An arginine on one of the target's helices offers a charged foothold beside a largely greasy groove, which runs between that helix and an exposed β-strand. The target is a stretch of an orotidine 5'-phosphate decarboxylase (HUMPS family protein) from an uncultured Campylobacter species, and the binder was a 74-residue miniprotein.

Target sequence: MKLCVALDLGSKQQCLQLAERLADFSDKIWLKVGLRAYLRDGAGFIEELKKLGNFKIFLDLKLYDIPNTMADAAEEIAKLGVDMINV

Starting binder: GSSPEVPAEARFDEEDILVVTLGPASDSVLRRVMENAIRQFERLVRERKRGSIQLLVDPDGEVIPIFSPPEEEQ

The two are predicted to dock like this:
């Protein structure tokens, strides 16, 4: 089991501000980045989150596509250095 | 009268992850809520329990966790 805080606010700036306020807890919690946030802000958002603390990152994109597409997507996502993904 | 703040709710998702959704809160309230959420998570891990938790903050600033078990729908 893992404890995760959802970063589903309306902008990258709001999500980064929240993550910064949580930095003292970064060794005890994960941050969840969903499809909306990832489509809006991309890999740069993930990189900025990793700089704010020792957060583990759950990238929850819910990739229920055709297996070939999912394999290609997973390969690209692995380059982001996230700690878990949901397919 | 004053109203309690409802800064957080936590529930397990399909991936067996306890996901916290945070509402607006001051830095001091956020810290207290997160400290309580971590304690509740550690308790659920020890007890091998699943469910949801609402984290309420009363007017005195005390965090009050309310646990709901997973087999019940509303």
């Amino acid at each position: 089991m893992k404890l995760c805080v959802a970063l589903d606010l309306g902008s990258k700036q709001q999500c980064l501000q929240l993550a910064e306020r949580l930095a003292d807890f970064s060794d005890k919690i994960w941050l969840k980045v969903g499809l909306r946030a990832y489509l809006r802000d991309g890999a740069g958002f993930i990189e900025e989150l990793k700089k704010l603390g020792n957060f583990k990152i759950f990238l929850d994109l819910k990739l229920y596509d055709i297996p070939n597409t999912m394999a290609d997507a997973a390969e690209e996502i692995a380059k982001l250095g996230v700690d878990m993904i949901n397919v | 009268g004053s109203s309690p703040e409802v800064p957080a709710e936590a529930r397990f998702d399909e991936e067996d992850i306890l996901v916290v959704t945070l509402g607006p809160a001051s830095d001091s309230v956020l810290r207290r809520v997160m400290e309580n959420a971590i304690r509740q998570f550690e308790r659920l891990v020890r007890e091998r329990k699943r469910g949801s938790i609402q984290l309420l903050v009363d007017p005195d600033g005390e965090v009050i966790p309310i646990f709901s078990p997973p087999e019940e729908e509303q």

In the starting model, the binder's second strand paired with the target's Lys2, Cys4 and Ala6 through backbone hydrogen bonds. Its first helix covered the target's Leu3, Leu22 and Phe25, while a loop and the start of that helix held the arginine, Arg21. Every structure, gain, loss and tie described here was computed, not measured. Each variant was built on and compared with the reference, the best design up to that point.

F12L/F41N replaced two binder phenylalanines: Phe12, which lay against the target's Met1, and Phe41, which covered its Met1, Lys2 and Leu3. The result was a large predicted loss. Leu12 still reached Met1, but Asn41 let go of Lys2. A small polar amide is probably a poor cover for this greasy patch, though either mutation could have contributed.

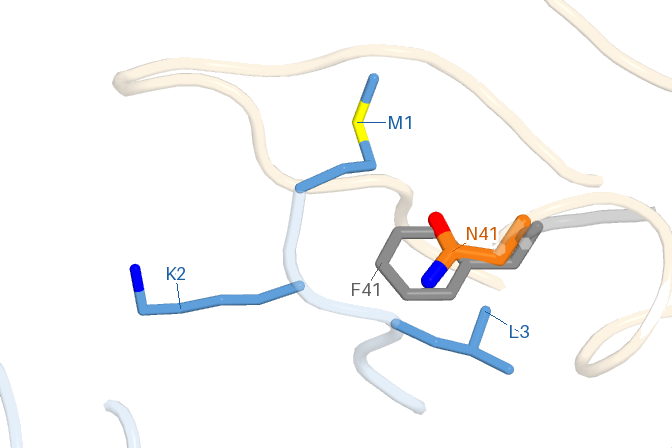
F41N beside the target's Met1, Lys2 and Leu3, with the old side chain in gray, the new one in orange and target residues in blue. Each close-up shows one of several predicted models, with close polar atoms joined by dashes; the discussion ignores those that don't recur across predictions.

In R31H/I38T/F41L, the outgoing Arg31 had grazed the target's Phe25, Ile38 had rested on its Leu3, Phe25 and Lys28, and Phe41 on its first three residues. The modelled interaction got weaker. His31 settled against Phe25 and Leu41 kept all three partners, but Thr38 only brushed Leu3, suggesting that the helix had lost useful hydrophobic bulk.

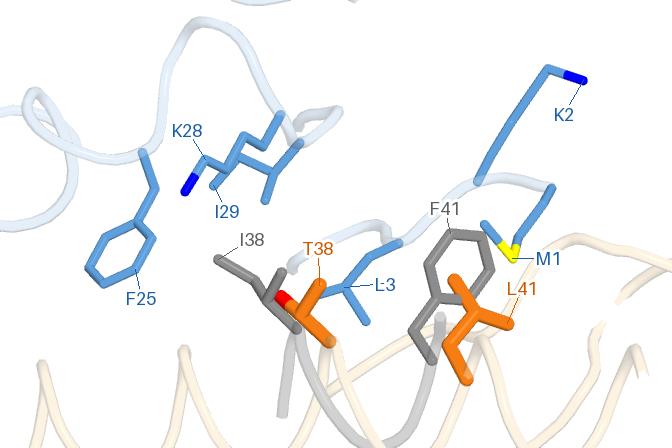
F41L and I38T with the target's Met1, Lys2, Leu3, Phe25, Lys28 and Ile29.

L18R/K49D altered the binder's Leu18, which hydrogen-bonded through its backbone to the target's Lys2 and Cys4 and leaned on Leu3, along with Lys49, which had no lasting contact. This variant underperformed badly in silico, and no reliable binding pose emerged. Forcing a charge into a hydrophobic position on the pairing strand is a plausible cause.

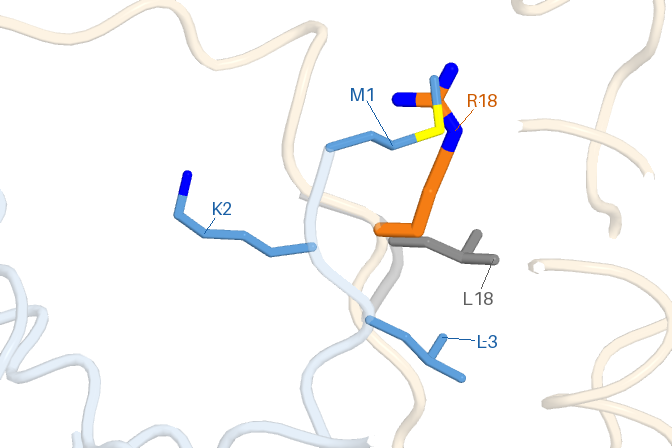
L18R near the target's Met1, Lys2 and Leu3.

S3P/V19I/A37L combined a change at Ser3, away from the interface, with larger side chains at Val19, which touched the target's Lys32, and Ala37, which scarcely reached its Leu3. A predicted gain followed, and all three mutations entered the reference. Ile19 added contact with the target's Cys4, Leu37 rested on Leu3, and the binder's Val20 picked up both. Fuller packing along the target's strand may explain the gain, although no mutation was tested alone.

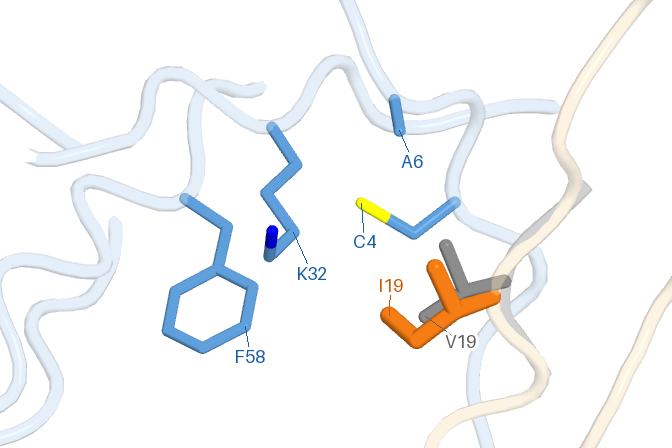
V19I among the target's Cys4, Ala6, Lys32 and Phe58.

A25E/L44D put acids in place of Ala25, whose backbone bonded to the target's Arg21, and Leu44, which skimmed its Met1. The modelled interaction became much weaker. Glu25 kept the backbone bond but formed no salt bridge, and Asp44 lost touch with the target. These small shifts hardly explain the drop, though aspartate, a poor helix former, may have unsettled the binder.

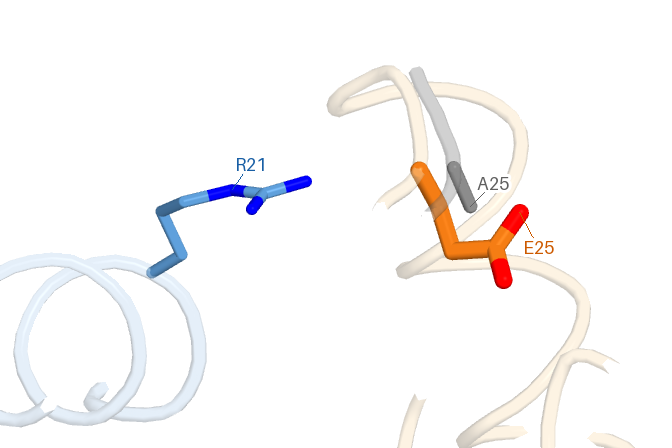
A25E next to the target's Arg21.

D16E/L37F enlarged Asp16, in faint contact with the target's Met1 and Lys2, and Leu37, which sat on its Leu3. The predicted loss was large. Glu16 remained peripheral, while Phe37 only grazed Leu3 despite its size. A rigid ring may fit this space less well than leucine does.

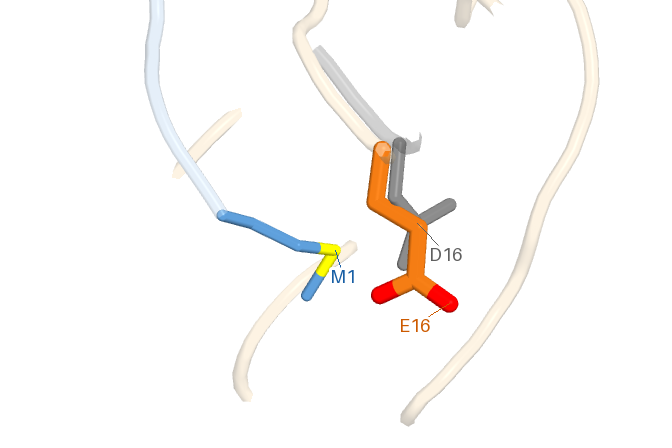
D16E beside the target's Met1.

I19T/E35D shortened Ile19, which lay on the target's Cys4 and Lys32, and Glu35, which lay on its Phe25. In silico, the variant was level with the reference. Both new residues made only light contact, but the binder's Asp13 gained a salt bridge to Lys32 and its Glu14 a hydrogen bond to the target's Asn86, perhaps offsetting the looser packing.

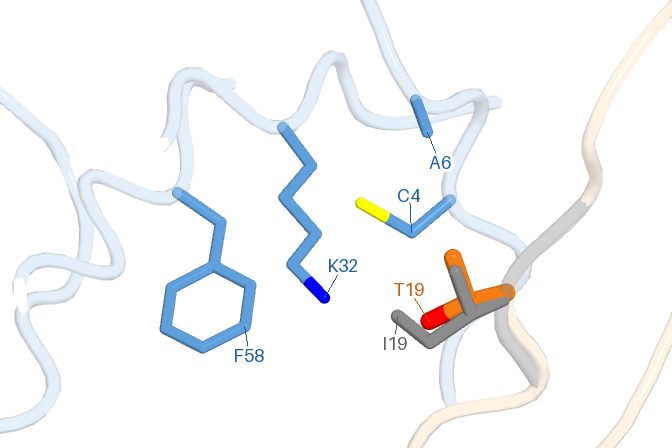
I19T with the target's Cys4, Ala6, Lys32 and Phe58.

D16G/S26N removed the side chain of Asp16, at the fringe of the target's Met1 and Lys2, and changed Ser26, a backbone partner of its Arg21. Predicted binding was essentially unchanged. Gly16 still brushed Met1, and Asn26 kept the bond to Arg21, as is reasonable for a bond made by the main chain.

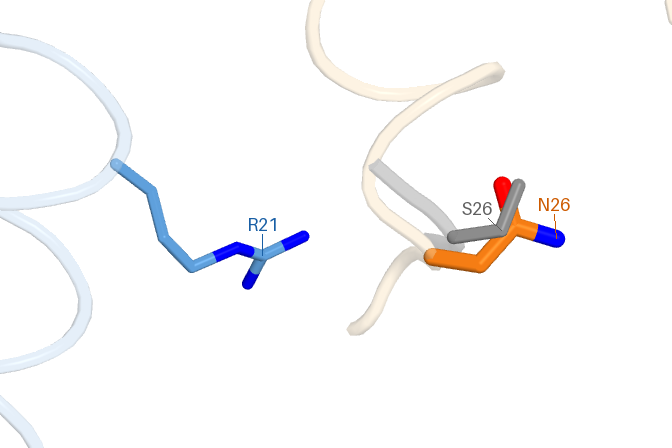
S26N next to the target's Arg21.

E15Q/V20Y/M34I involved three binder residues. Glu15 grazed the target's Asn86, Val20 touched its Leu3, Cys4 and Val5 while pairing with Cys4 and Ala6, and Met34 contacted its Leu22, Phe25 and Ile29. The modelled interaction weakened sharply. Tyr20 made no stable contact, even through its backbone, Ile34 lost Ile29, and Gln15 lay loosely by Met1 and Lys2. Tyrosine was probably too large for the valine's place.

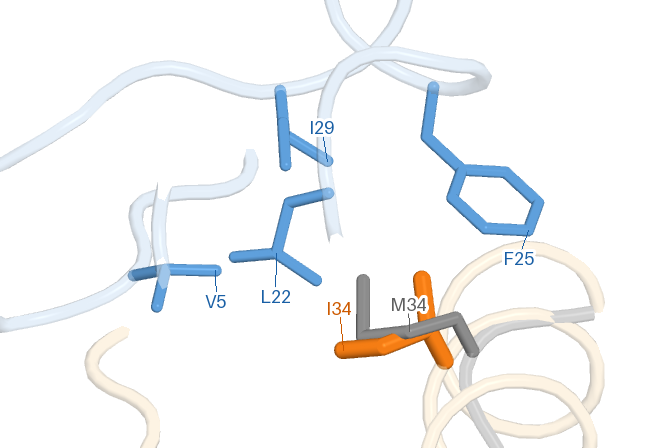
M34I among the target's Val5, Leu22, Phe25 and Ile29.

I19L/E35Y revisited Ile19, on the target's Cys4 and Lys32, and Glu35, on its Phe25. Neither a gain nor a loss was predicted. Leu19 held both partners and added Ala6, and Tyr35 stayed on Phe25. Both positions seemed to accept varied shapes without rewarding the extra contact or bulk.

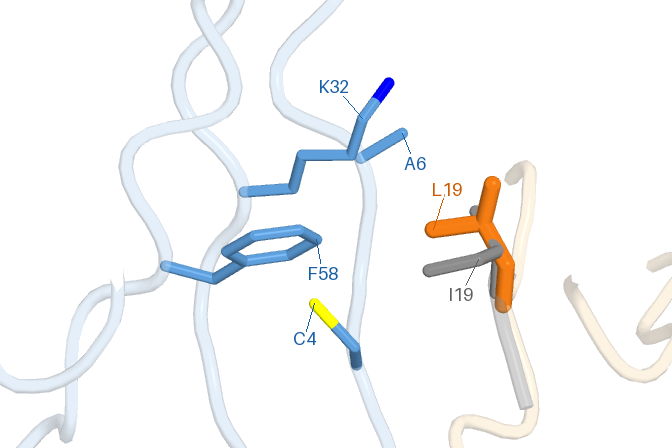
I19L with the target's Cys4, Ala6, Lys32 and Phe58.

D16I/I19P/F41L changed the lightly engaged Asp16, the strand residue Ile19 against the target's Cys4 and Lys32, and Phe41 over its first three residues. The variant fell far behind in silico, with no dependable pose. Proline lacks an amide hydrogen and distorts β-strands, so it may have disrupted the pairing, but the other two mutations cannot be cleared.

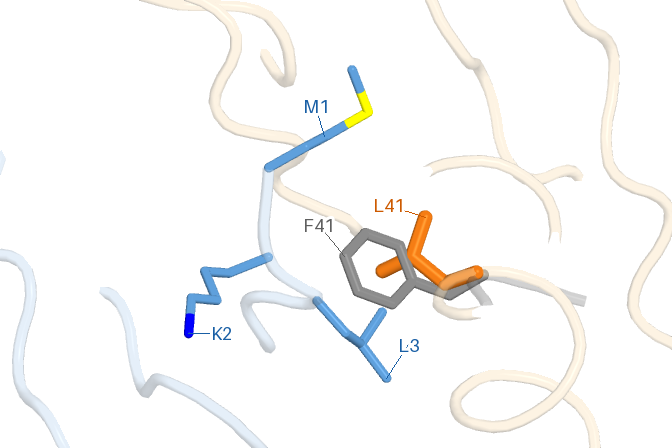
F41L near the target's Met1, Lys2 and Leu3.

E15Q/D16I neutralized two binder acids with slight contacts, Glu15 to the target's Asn86 and Asp16 to its Met1 and Lys2. A large predicted loss resulted. Both new residues hydrogen-bonded to Lys2 and Ile16 rested on Met1, yet the binder's Ile17 lost Lys2, and its Ile19 and Val20 lost their packing on Cys4. The new contacts may have come at the expense of the strand's fit.

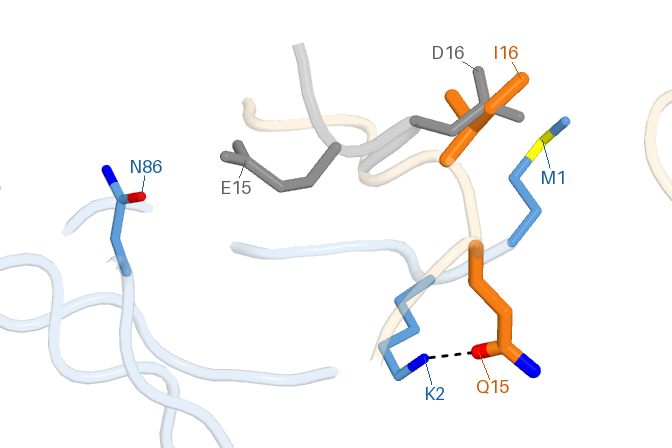
D16I and E15Q with the target's Met1, Lys2 and Asn86.

I17L/I19V made conservative swaps at Ile17, which touched the target's Lys2, Phe58 and Met84, and Ile19, which touched its Cys4 and Lys32. The modelled interaction held steady. Leu17 kept the same partners, while Val19 made lighter contact. Returning to valine at no evident cost hints that V19I was not the main source of the earlier gain.

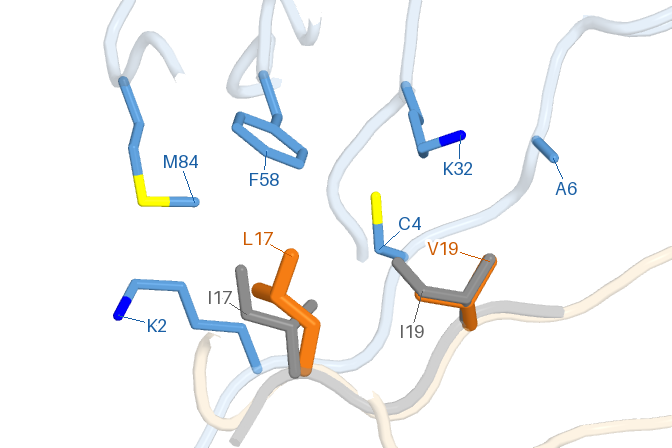
I17L and I19V with the target's Lys2, Cys4, Ala6, Lys32, Phe58 and Met84.

D27L/R31M placed hydrophobic residues at Asp27 and Arg31, which in the reference formed salt bridges with the target's Arg21 and Asp24, respectively. It underperformed in silico. Leu27 lay against the target's Gln17, Leu18 and Arg21, and Met31 against its Arg21 and Leu22. The added packing apparently did not repay the loss of two charge pairs.

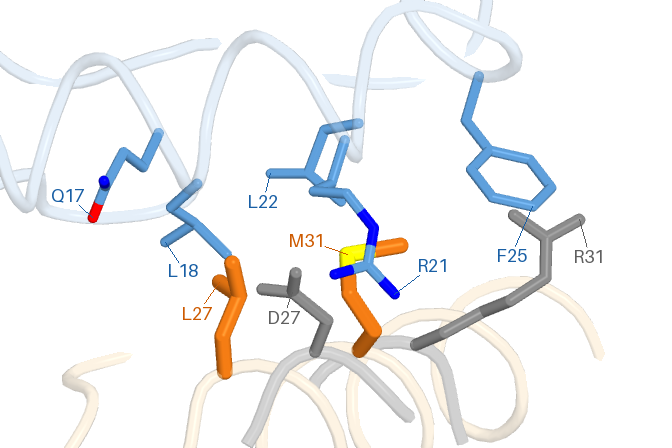
R31M and D27L, with the old binder laid onto the new pose, beside the target's Gln17, Leu18, Arg21, Leu22 and Phe25.

E15D/L22N/S26V changed Glu15, just within reach of the target's Asn86; the binder's Leu22, nestled against the target's Val5, Leu18 and Leu22; and Ser26, bonded to its Arg21. The predicted loss was severe, and the complex had no trustworthy pose. Burying a polar asparagine in that hydrophobic cluster is a likely, though unisolated, cause.

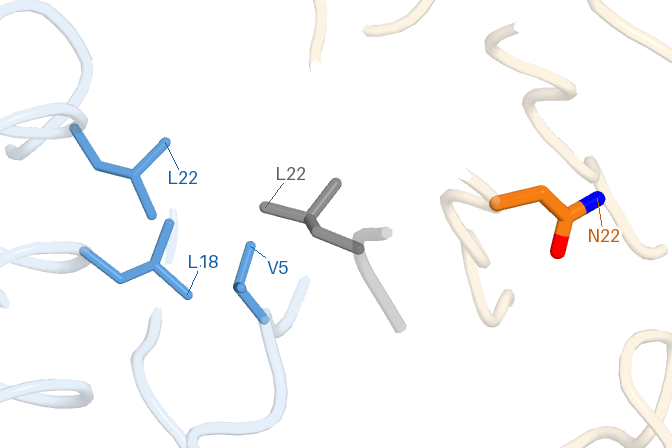
L22N, with the variant laid onto the earlier design's pose, near the target's Val5, Leu18 and Leu22.

V20Y/L22I altered both Val20, packed along the target's Leu3, Cys4 and Val5, and the binder's Leu22 in the neighboring cluster. The modelled interaction got far weaker. Tyr20 kept its backbone bonds this time but lost the packing, and Ile22 reached only Val5. Strand pairing was seemingly not enough without side chains that fitted the groove.

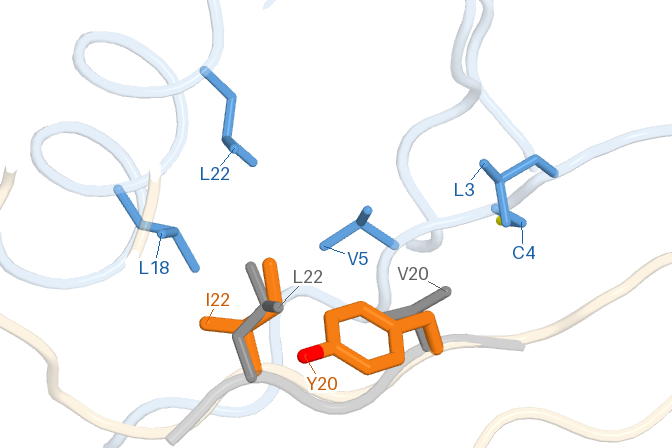
V20Y and L22I with the target's Leu3, Cys4, Val5, Leu18 and Leu22.

S2P/P7V changed Ser2 and Pro7 near the binder's N-terminus, neither of which had a persistent contact with the target. The variant outperformed the reference in silico and replaced it, carrying both mutations forward. The new residues also stayed clear of the target, so contacts do not explain the gain. An effect on the binder's own fold is possible.

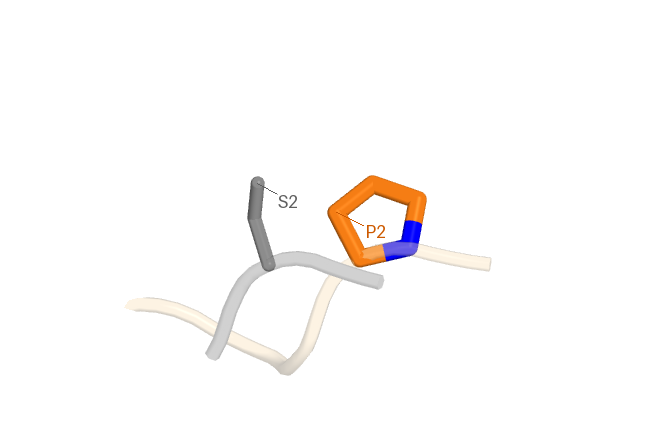
S2P, with no target residue close enough to be drawn.

D27K/L30F/F41V reversed the charge of Asp27, the salt-bridge partner of the target's Arg21, enlarged Leu30, which lay on its Arg21 and Leu22, and shrank Phe41 over its first three residues. Predicted binding dropped steeply. Lys27 hardly touched Arg21, and Val41 lost Lys2. Phe30 added the target's Leu18, but the binder's Ala25 lost its bond to Arg21. Charge repulsion and poorer packing may both have contributed.

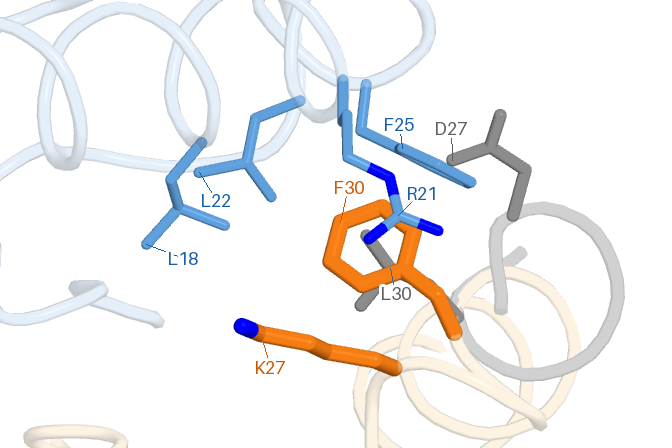
L30F and D27K with the target's Leu18, Arg21, Leu22 and Phe25.

V33A/V45A trimmed Val33, which had no regular target contact, and Val45, which touched the target's Met1. The predicted effect was neutral. Ala33 remained off the interface and Ala45 still reached Met1, suggesting that neither position needed the bulk.

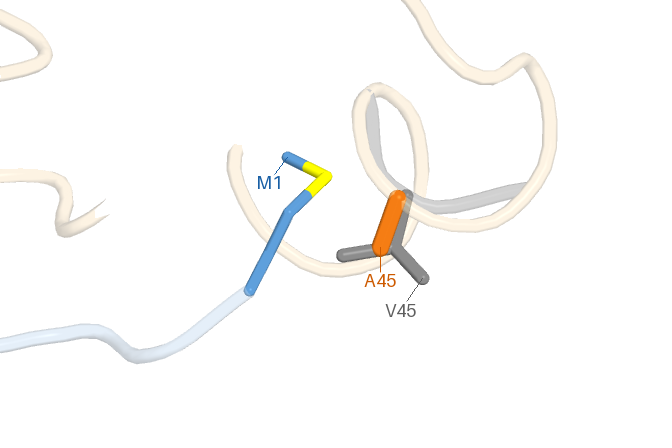
V45A beside the target's Met1.

The best design overall carried S2P/S3P/P7V/V19I/A37L. It outperformed the starting binder in silico, and its interface was predicted with confidence.

Final binder: GPPPEVVAEARFDEEDILIVTLGPASDSVLRRVMENLIRQFERLVRERKRGSIQLLVDPDGEVIPIFSPPEEEQ

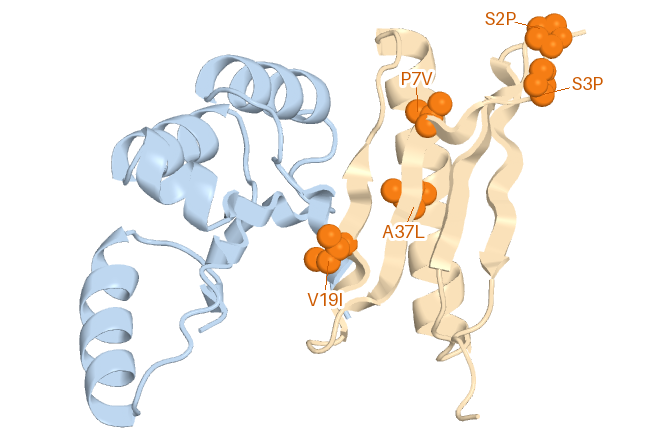
The whole final complex, with the target in pale blue, the binder in pale orange and the side chains that differ from the start as orange spheres.

Because mutations came in groups, preferences at single positions remain inferences. The predictions favor a binder strand paired with the target's Lys2, Cys4 and Ala6, with well-fitted aliphatic side chains: leucine at binder position 18, valine at 20, leucine at 22, and isoleucine or leucine at 17. On the binder's helix, they favor Leu30, Met34, Leu37, Ile38 and Phe41 as a hydrophobic cover reaching from the target's Leu22 and Phe25 to its Leu3 and Met1. Every variant that replaced Phe41 did worse in silico. At the rim, the models prefer complementary charges, with the binder's Asp27 facing the target's Arg21 and its Arg31 facing Asp24, supported by backbone bonds to Arg21 from binder residues 25 and 26.

Binder positions 19, 33, 35 and 45 appeared more forgiving. The predictions argue against proline within the pairing strand, charged or polar residues at 18, 22 and 41, aromatic rings at 20 and 37, isoleucine at 16, and a positive charge opposite the target's Arg21.